# Substitutions in a nanobody against a Faecalibacterium DUF2577 protein

The target is a DUF2577 domain-containing protein from Faecalibacterium, possibly just one domain of it: MEANSLKGLFQGLIPPGSAILQGTVTKDDPLEITAANDSKLVISGEQLIVPWHLTDYTTHADYTMGDKGELRDETYTKVDGEHQHVDSRGGDTSKVKHKHYVEKLNAYKMTLKVYNHLQKDDLVYLLSINNGKLYYVLDRVAGQVAGKDI

The starting binder is a nanobody (VHH) of 123 residues: QVQLVETGGGLVQAGGSLRLSCVASGGNFRILIAGWFRQAPGKERDFVAGIITGVSGTYYQDSVKGRFTISRDNAKNTVYLQMNSLKPEDTAVYYCKALVLILTPSSPLEPVWGRGTLVTVSS

Predicted structure:
């Protein structure tokens, strides 16, 4: 267990005039972070730098279900216009509107919108730079998923 | 547990170049701050270069400024040290150190050292 010294963790690694501290998001729009060790230290605006991954961002990914992957919940196509199928004996079924079960989903070069902005009450690590002139958000302390509905 | 593995060390003539790599693996984590240190025989481990995530800031020991370049590839969890214009006094075991955030609910910060890679610069 880390005993008692964030300074000891960083000895030699960070430039002079810098420090690591914790903060709490006290407003999420516009973003305000209050330092854990000084409730009068409220950081916002141009003093506060947020890395891209702690925002709502767009990225691209492939999605591939492996051979052992499966959809957990029943997933169906939308009900569509009437159509029919040939049954197992070569006969035609009735033309009806119906839906089809989706067993697997693979997608190539899909566009993802990732909702990961900082929210009120999130805990963060901050890097103070230039004797407290600028603060960078390094990451969240808690590992919870952030954003809106998933 | 997060582990750091350095590669790229070896023997090189003065004036030559080497590129060191430090690959982090082992669980679900993020590298917040990383750096390179070196230890010559009989000496203490000295800082060489550092890089801070989220800021893209780098900084260097004065004796290596302009010759060494630190960089990182977050997708590969890898930190690099490009060493140019090498001098015999650069001979040392080079160690990677990182401050990592473990992605668990408690989100602990952990310092991690690599096992080192030997760089020998012959005159």
């Amino acid at each position: 267990m880390e005993a008692n010294s964030l300074k000891g963790l960083f000895q030699g690694l960070i430039p002079p005039g810098s420090a690591i501290l914790q903060g709490t998001v006290t407003k999420d729009d516009p973003l305000e972070i209050t330092a854990a060790n000084d409730s009068k230290l409220v950081i916002s605006g141009e003093q506060l730098i947020v890395p891209w991954h702690l925002t709502d961002y767009t990225t691209h990914a492939d999605y591939t279900m492996g051979d052992k992957g499966e959809l957990r919940d029943e997933t169906y196509t939308k009900v569509d216009g009437e159509h029919q199928h040939v049954d197992s004996r070569g006969g035609d079924t009735s033309k009806v509107k119906h839906k089809h079960y989706v067993e697997k989903l693979n997608a190539y070069k899909m566009t993802l919108k990732v909702y990961n902005h900082l929210q009120k009450d999130d805990l963060v690590y901050l890097l103070s730079i230039n004797n407290g002139k600028l603060y960078y958000v390094l990451d969240r302390v808690a590992g919870q998923v952030a954003g809106k509905d998933i | 547990q997060v582990q750091l593995v350095e590669t790229g060390g070896g023997l090189v003539q003065a004036g030559g170049s080497l590129r060191l790599s430090c690959v982090a693996s082992g669980g679900n984590f993020r590298i917040l701050i990383a750096g390179w240190f070196r230890q010559a025989p009989g000496k203490e481990r000295d800082f060489v270069a550092g890089i801070i995530t989220g800021v893209s800031g780098t900084y260097y020991q004065d004796s290596v400024k302009g010759r060494f370049t630190i960089s990182r590839d977050n997708a590969k969890n890898t930190v690099y040290l490009q060493m140019n214009s090498l001098k015999p006094e650069d001979t040392a075991v080079y160690y990677c150190k990182a401050l990592v955030l473990i992605l668990t609910p408690s989100s602990p910060l952990e310092p991690v050292w690599g096992r080192g890679t030997l760089v020998t610069v012959s005159s």

The site on the target combines helical residues (Leu6, Leu9, Phe10), the loop after them (including Leu13 and Pro15) and strand residues such as Ile20, Tyr125, Leu127, Tyr136, Leu138 and Asp139. Other loops contribute Pro51, Val141 and Ala142, among others. Numbering runs sequentially along each chain and follows no antibody scheme.

Every verdict on binding here, like every structure, comes from a computed prediction of the interface and not from a measurement. Each variant makes one substitution in the baseline, the best binder so far. The first baseline is the starting nanobody, which has no reliable placement on the target.

## Leu32 to Asn

Changing Leu32 to Asn in CDR1 is computed to be unfavorable. A hydrophobic side chain becomes a polar amide, but neither binder is placed reliably enough for contacts to explain the result.

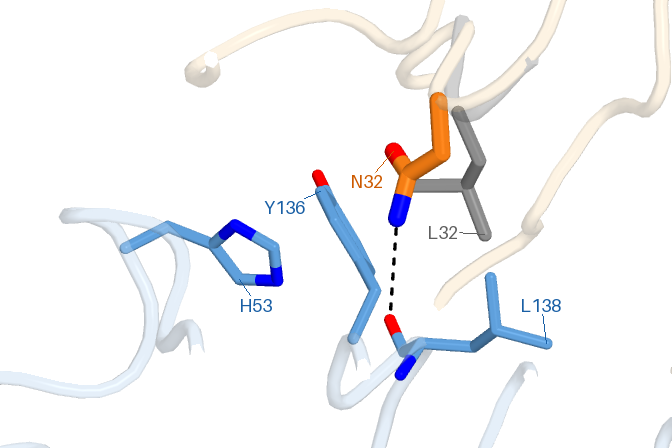
Leu32 to Asn, with the old binder laid onto the new pose, showing the old side chain in gray, the new in orange and target His53, Tyr136 and Leu138 in blue. Here and below, any dashes link polar atoms that lie close in one sampled model; the text goes by what most predictions agree on, which may be fewer bonds.

## Tyr59 to Thr

With Tyr59 to Thr in CDR2, the modelled interaction gets weaker. The pose remains uncertain, so the loss of the ring cannot be tied to a particular contact.

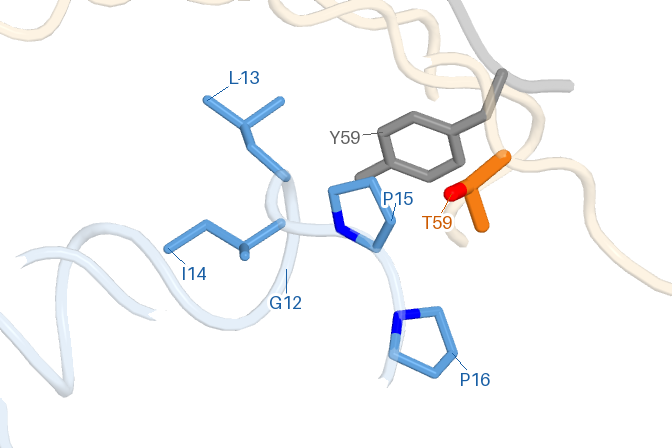
Tyr59 to Thr, with target residues Gly12 through Pro16.

## Ile33 to Val

Shortening Ile33 to Val in CDR1 is predicted to be damaging. Only a methylene group is removed, and there is still no dependable structure to say why it matters.

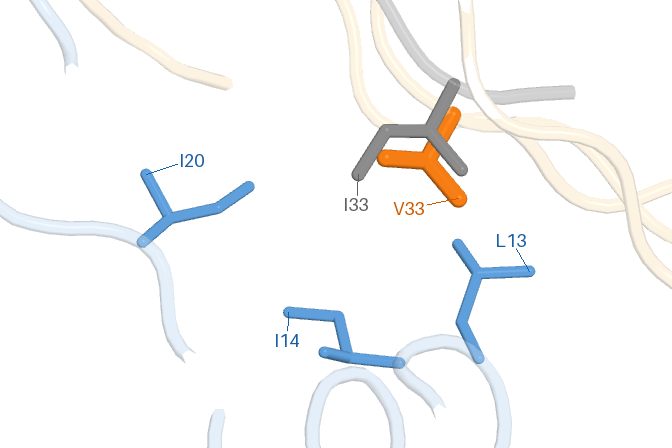
Ile33 to Val, with target Leu13, Ile14 and Ile20.

## Leu101 to Met

Leu101 to Met in CDR3 makes the modelled interaction much stronger, and this variant becomes the baseline. The binder now takes a definite pose, with Met101 lying against target Tyr125 and Asp139. Methionine is longer than leucine and unbranched, so it may follow this strand surface more closely, although there are no trustworthy leucine contacts for comparison.

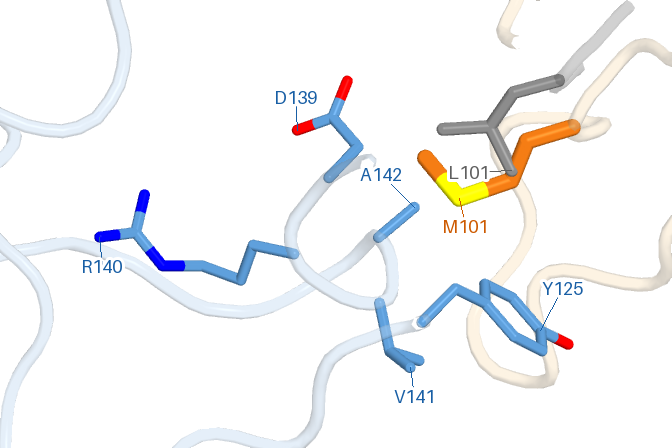
Leu101 to Met, with target Tyr125 and Asp139 through Ala142.

## Leu99 to Tyr

The CDR3 substitution Leu99 to Tyr is predicted to be severely damaging. In the baseline, Leu99 meets target Leu9 in a simple hydrophobic pairing, whereas the variant has no settled pose. A rigid ring with a polar tip may be hard to accommodate here.

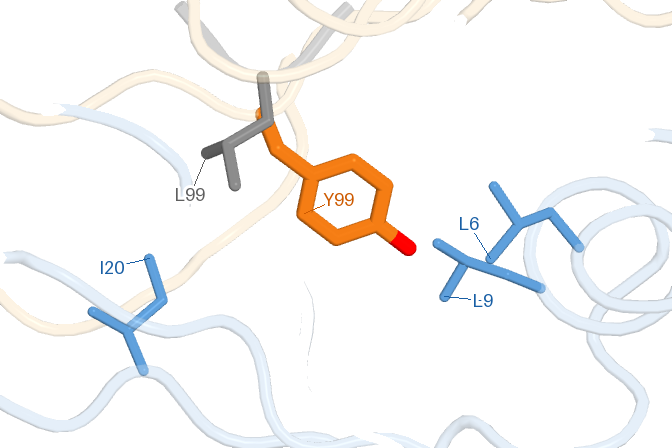
Leu99 to Tyr, with target Leu6, Leu9 and Ile20.

## Ser107 to Tyr

Ser107 to Tyr, also in CDR3, is computed to be highly unfavorable. The serine hydrogen-bonds through its backbone to target Tyr125, rests against target Val141 and also hydrogen-bonds to the backbone of target Ala142. With tyrosine the placement becomes unreliable, suggesting that this close approach leaves little room for a ring.

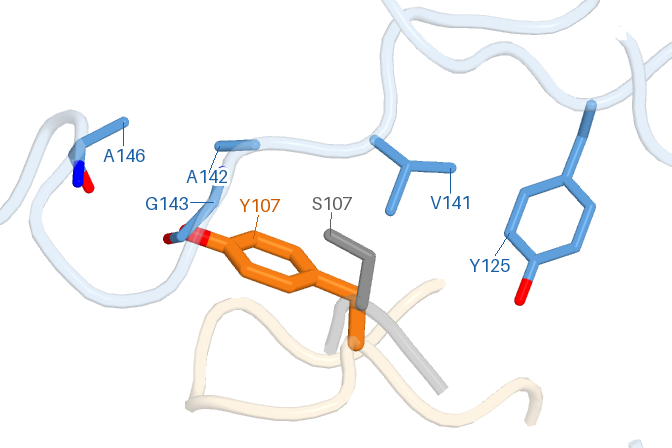
Ser107 to Tyr, with target Tyr125, Val141, Ala142, Gly143 and Ala146.

## Tyr59 to Gly

Tyr59 to Gly is predicted to be tolerated, with no clear gain, so the baseline keeps tyrosine. Tyr59 lies along target Leu13, Ile14 and Pro15 and hydrogen-bonds to the Leu13 backbone, while glycine makes no lasting contact. The contacts do not explain why this loss costs so little: a residue can look well engaged and still be dispensable.

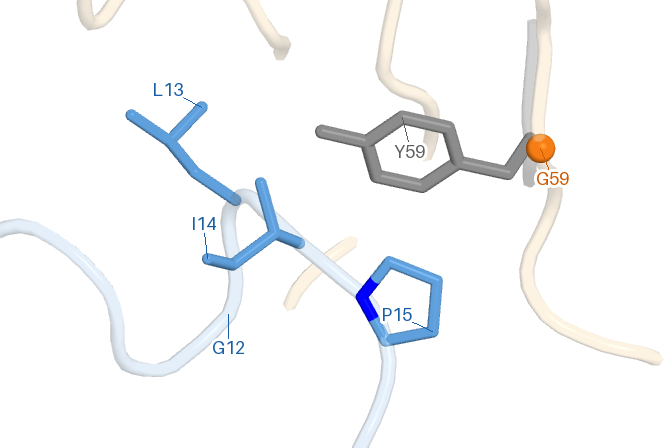
Tyr59 to Gly, with target Gly12 through Pro15.

## Leu109 to Tyr

The modelled interaction gets much weaker on changing Leu109 to Tyr in CDR3. Leucine sits against the ring-bearing target residue Tyr125, and the variant loses its defined pose. Added bulk or a flatter shape could be responsible.

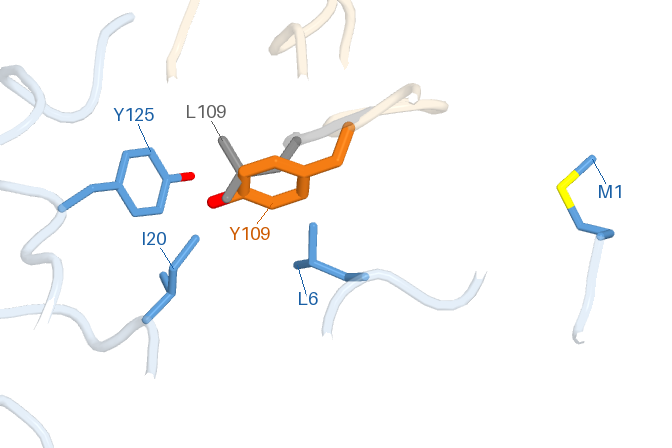
Leu109 to Tyr, with target Met1, Leu6, Ile20 and Tyr125.

## Ser107 to Leu

Ser107 to Leu is predicted to be very damaging. The serine's contacts with target Tyr125, Val141 and Ala142 give way to an uncertain placement. Leucine is larger and has no hydroxyl, so crowding and lost hydrogen bonding are both plausible causes.

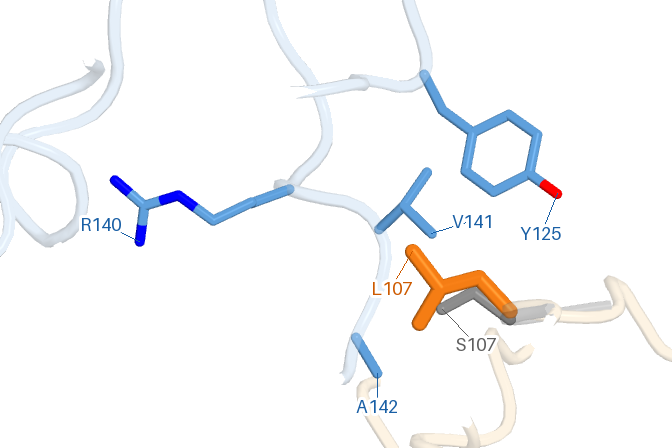
Ser107 to Leu, laid onto the baseline pose, with target Tyr125, Arg140, Val141 and Ala142.

## Leu103 to Lys

Leu103 to Lys in CDR3 leaves the modelled interaction about as strong as before and is not carried forward. Leucine only grazes target Ala142, and lysine finds no consistent partner, as might be expected at an exposed edge. Binder Arg30 gains a contact with target Asp139, without a net benefit.

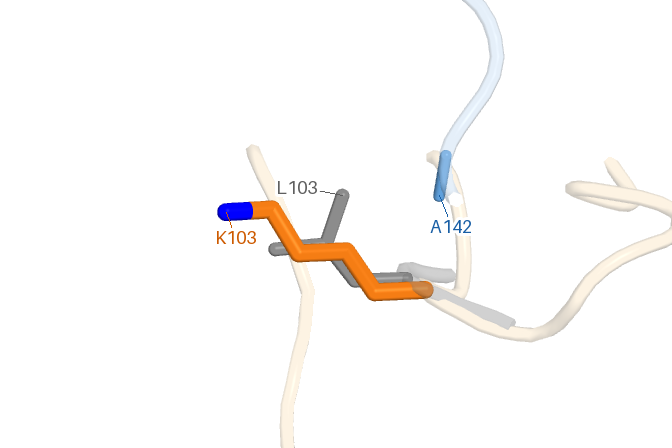
Leu103 to Lys, with target Ala142.

## Ser107 to Glu

With Ser107 to Glu, the modelled interaction becomes far weaker. Glutamate keeps none of the serine's contacts, and a new contact between binder Lys97 and target Leu13 does not compensate. Aromatic, aliphatic and charged replacements have all fared badly, which points to serine's small size, and perhaps its hydrogen-bond geometry, as the useful feature.

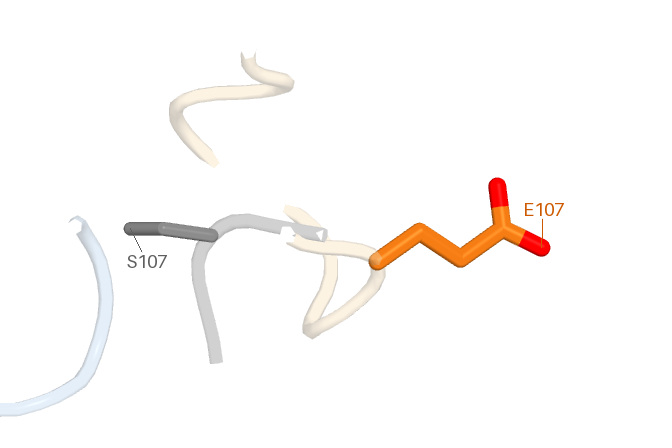
Ser107 to Glu, with the old binder laid onto the new pose and no target residue near enough to draw.

## Thr104 to Met

Thr104 to Met in CDR3 is computed to be strongly unfavorable. Threonine merely brushes target Ala142, yet the variant cannot be placed with any certainty. So light a contact does not account for the loss; threonine may instead help shape the loop.

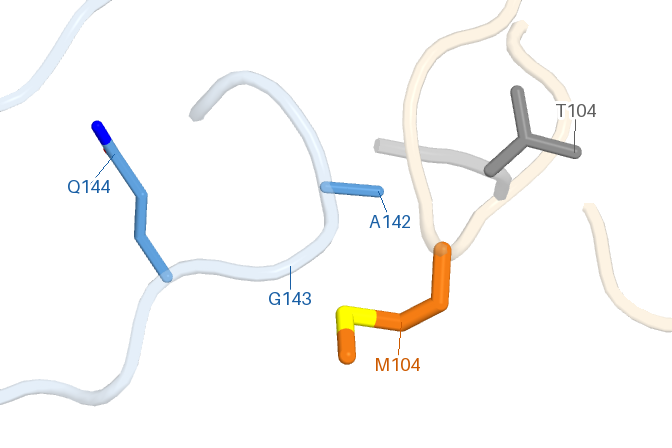
Thr104 to Met, laid onto the baseline pose, with target Ala142, Gly143 and Gln144.

## Leu109 to Met

Changing Leu109 to Met is predicted to be highly damaging. Methionine retains the contact with target Tyr125 and reaches target Ile20, but the binder shifts. Its Lys97 gains target Leu13, while its Val55 in CDR2 loses target Pro51 and Tyr136. The local gain seems to come at the expense of packing elsewhere.

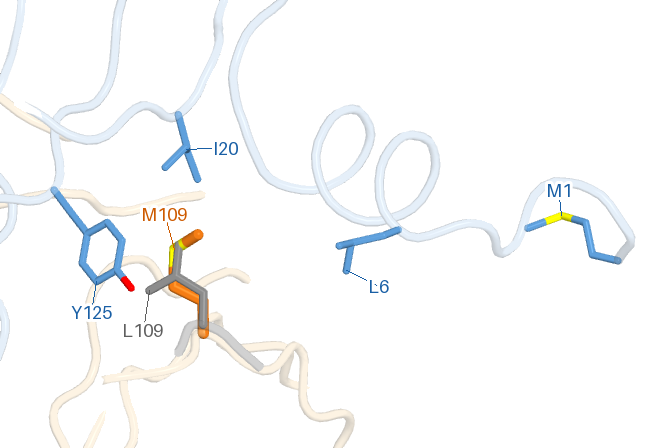
Leu109 to Met, with target Met1, Leu6, Ile20 and Tyr125.

## Leu109 to Phe

Leu109 to Phe makes the modelled interaction much weaker. Where leucine rests on target Tyr125, phenylalanine yields no dependable pose. Since it lacks tyrosine's hydroxyl and still fares badly, shape is a likelier problem than polarity.

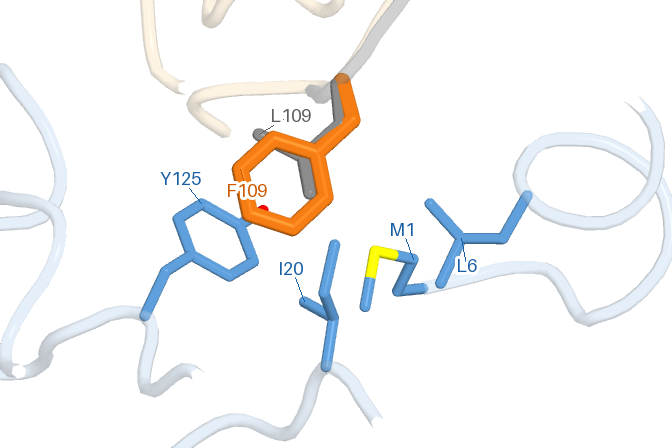
Leu109 to Phe, laid onto the baseline pose, with target Met1, Leu6, Ile20 and Tyr125.

## Gly57 to Met

Gly57 to Met in CDR2 is predicted to be advantageous, and Met57 joins Met101 in the baseline. Glycine has no persistent contact with the target, whereas methionine reaches target Tyr136. A flexible, sulfur-containing side chain suits an aromatic neighbor, and this added packing probably supplies the gain.

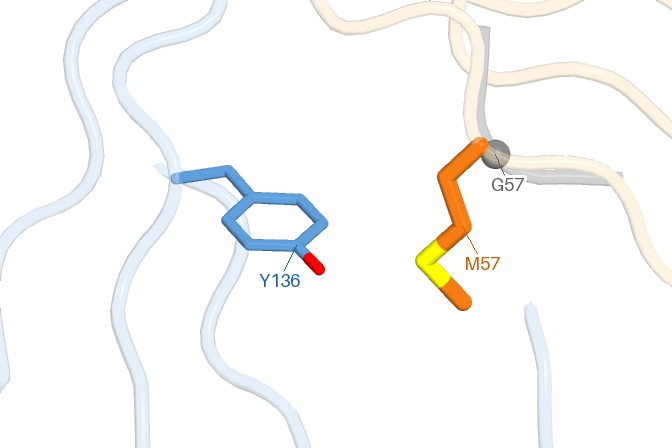
Gly57 to Met, with target Tyr136.

## Leu109 to Phe alongside Met57

On the new baseline, Leu109 to Phe is computed to be very unfavorable. This time there is a pose to inspect: phenylalanine keeps target Tyr125 and adds target Leu9, and binder Ser107 gains packing against target Ala142. These additions do not explain the loss, and they show that touching more of the target need not mean fitting it better.

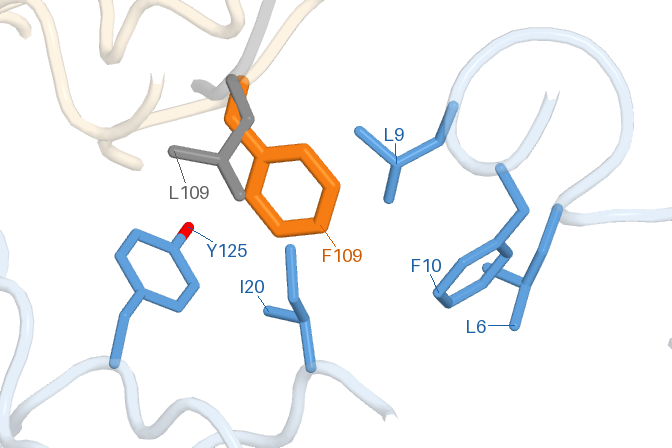
Leu109 to Phe, with target Leu6, Leu9, Phe10, Ile20 and Tyr125.

## Leu99 to Tyr alongside Met57

The modelled interaction gets weaker when Leu99 to Tyr is made in this baseline. Leu99 now lies against target Phe10. Tyrosine keeps that contact, hydrogen-bonds to the Phe10 backbone and touches target Leu13, while binder Leu32 and Ile33 gain target Tyr125 and Leu138, respectively. The cost of fitting a rigid, partly polar ring may outweigh these gains, though the contacts alone do not show it.

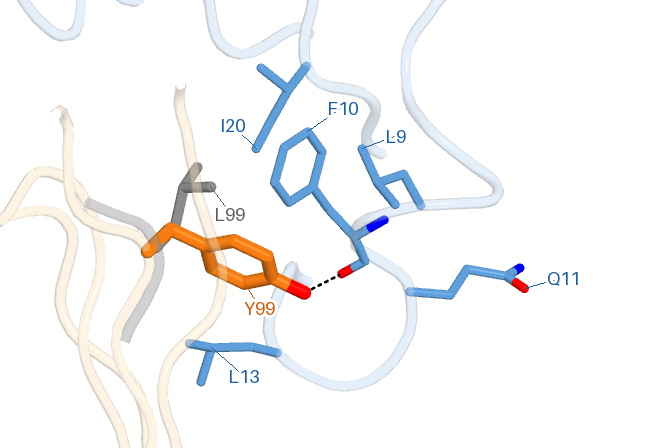
Leu99 to Tyr, with target Leu9, Phe10, Gln11, Leu13 and Ile20.

## Leu99 to Met

Leu99 to Met is computed to be favorable and is carried forward. Methionine keeps leucine's contact with target Phe10 and extends to target Ile20. Binder Ile33 gains target Leu138 and binder Leu109 gains target Leu6 and Phe10, while binder Tyr59 stops packing against target Leu13. A pliable nonpolar chain may let this hydrophobic region settle in a way that neither leucine nor tyrosine allows.

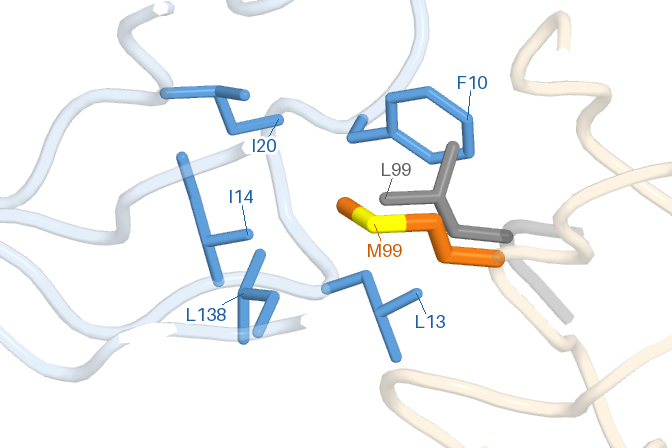
Leu99 to Met, with target Phe10, Leu13, Ile14, Ile20 and Leu138.

## Gly57 to Met, Leu99 to Met and Leu101 to Met together

The best design overall carries these three substitutions: QVQLVETGGGLVQAGGSLRLSCVASGGNFRILIAGWFRQAPGKERDFVAGIITGVSMTYYQDSVKGRFTISRDNAKNTVYLQMNSLKPEDTAVYYCKAMVMILTPSSPLEPVWGRGTLVTVSS

Its modelled interaction is much stronger than that of the starting nanobody, and its interface is predicted with confidence.

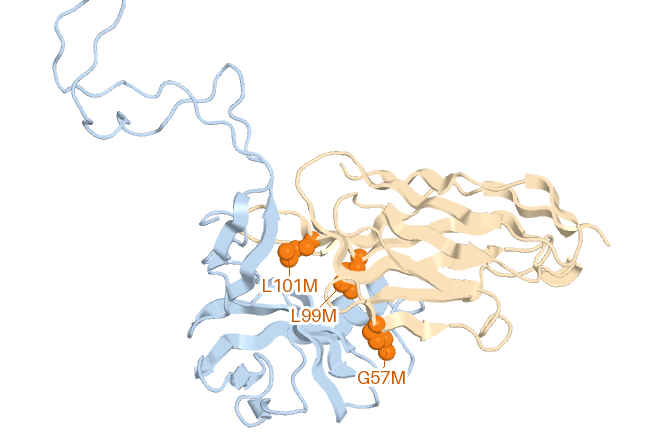
The whole final complex, with the target in pale blue, the binder in pale orange and binder Met57, Met99 and Met101 as orange spheres.

## What this target wants from a binder

The predictions favor a largely hydrophobic interface led by CDR3. Met101, which brings the largest computed gain, covers target Tyr125 and Asp139, and Met99 reaches target Phe10 and Ile20. Binder Leu109 spans target Leu6, Phe10 and Tyr125, and binder Pro111 also meets Phe10. In CDR2, Ile52, Val55 and Met57 gather around target Tyr136, while binder Ile33 and framework Phe37 share target Leu13.

Polar contacts accompany this packing. Binder Arg30 forms a salt bridge with target Asp139, binder Lys97 and Tyr59 hydrogen-bond to the target backbone at Leu9 and Leu13, and the backbone of binder Ser107 bonds to target Tyr125. Arg30 and Lys97 are never varied, so their importance is untested.

On the binder, the predictions favor flexible methionines at 57, 99 and 101, a small serine at 107, threonine over methionine at 104, and branched leucine at 109. They allow some freedom at 103 and, once Met101 is present, at 59. They disfavor tyrosine at 99, larger side chains at 107, and rings or methionine at 109, even where these add contacts.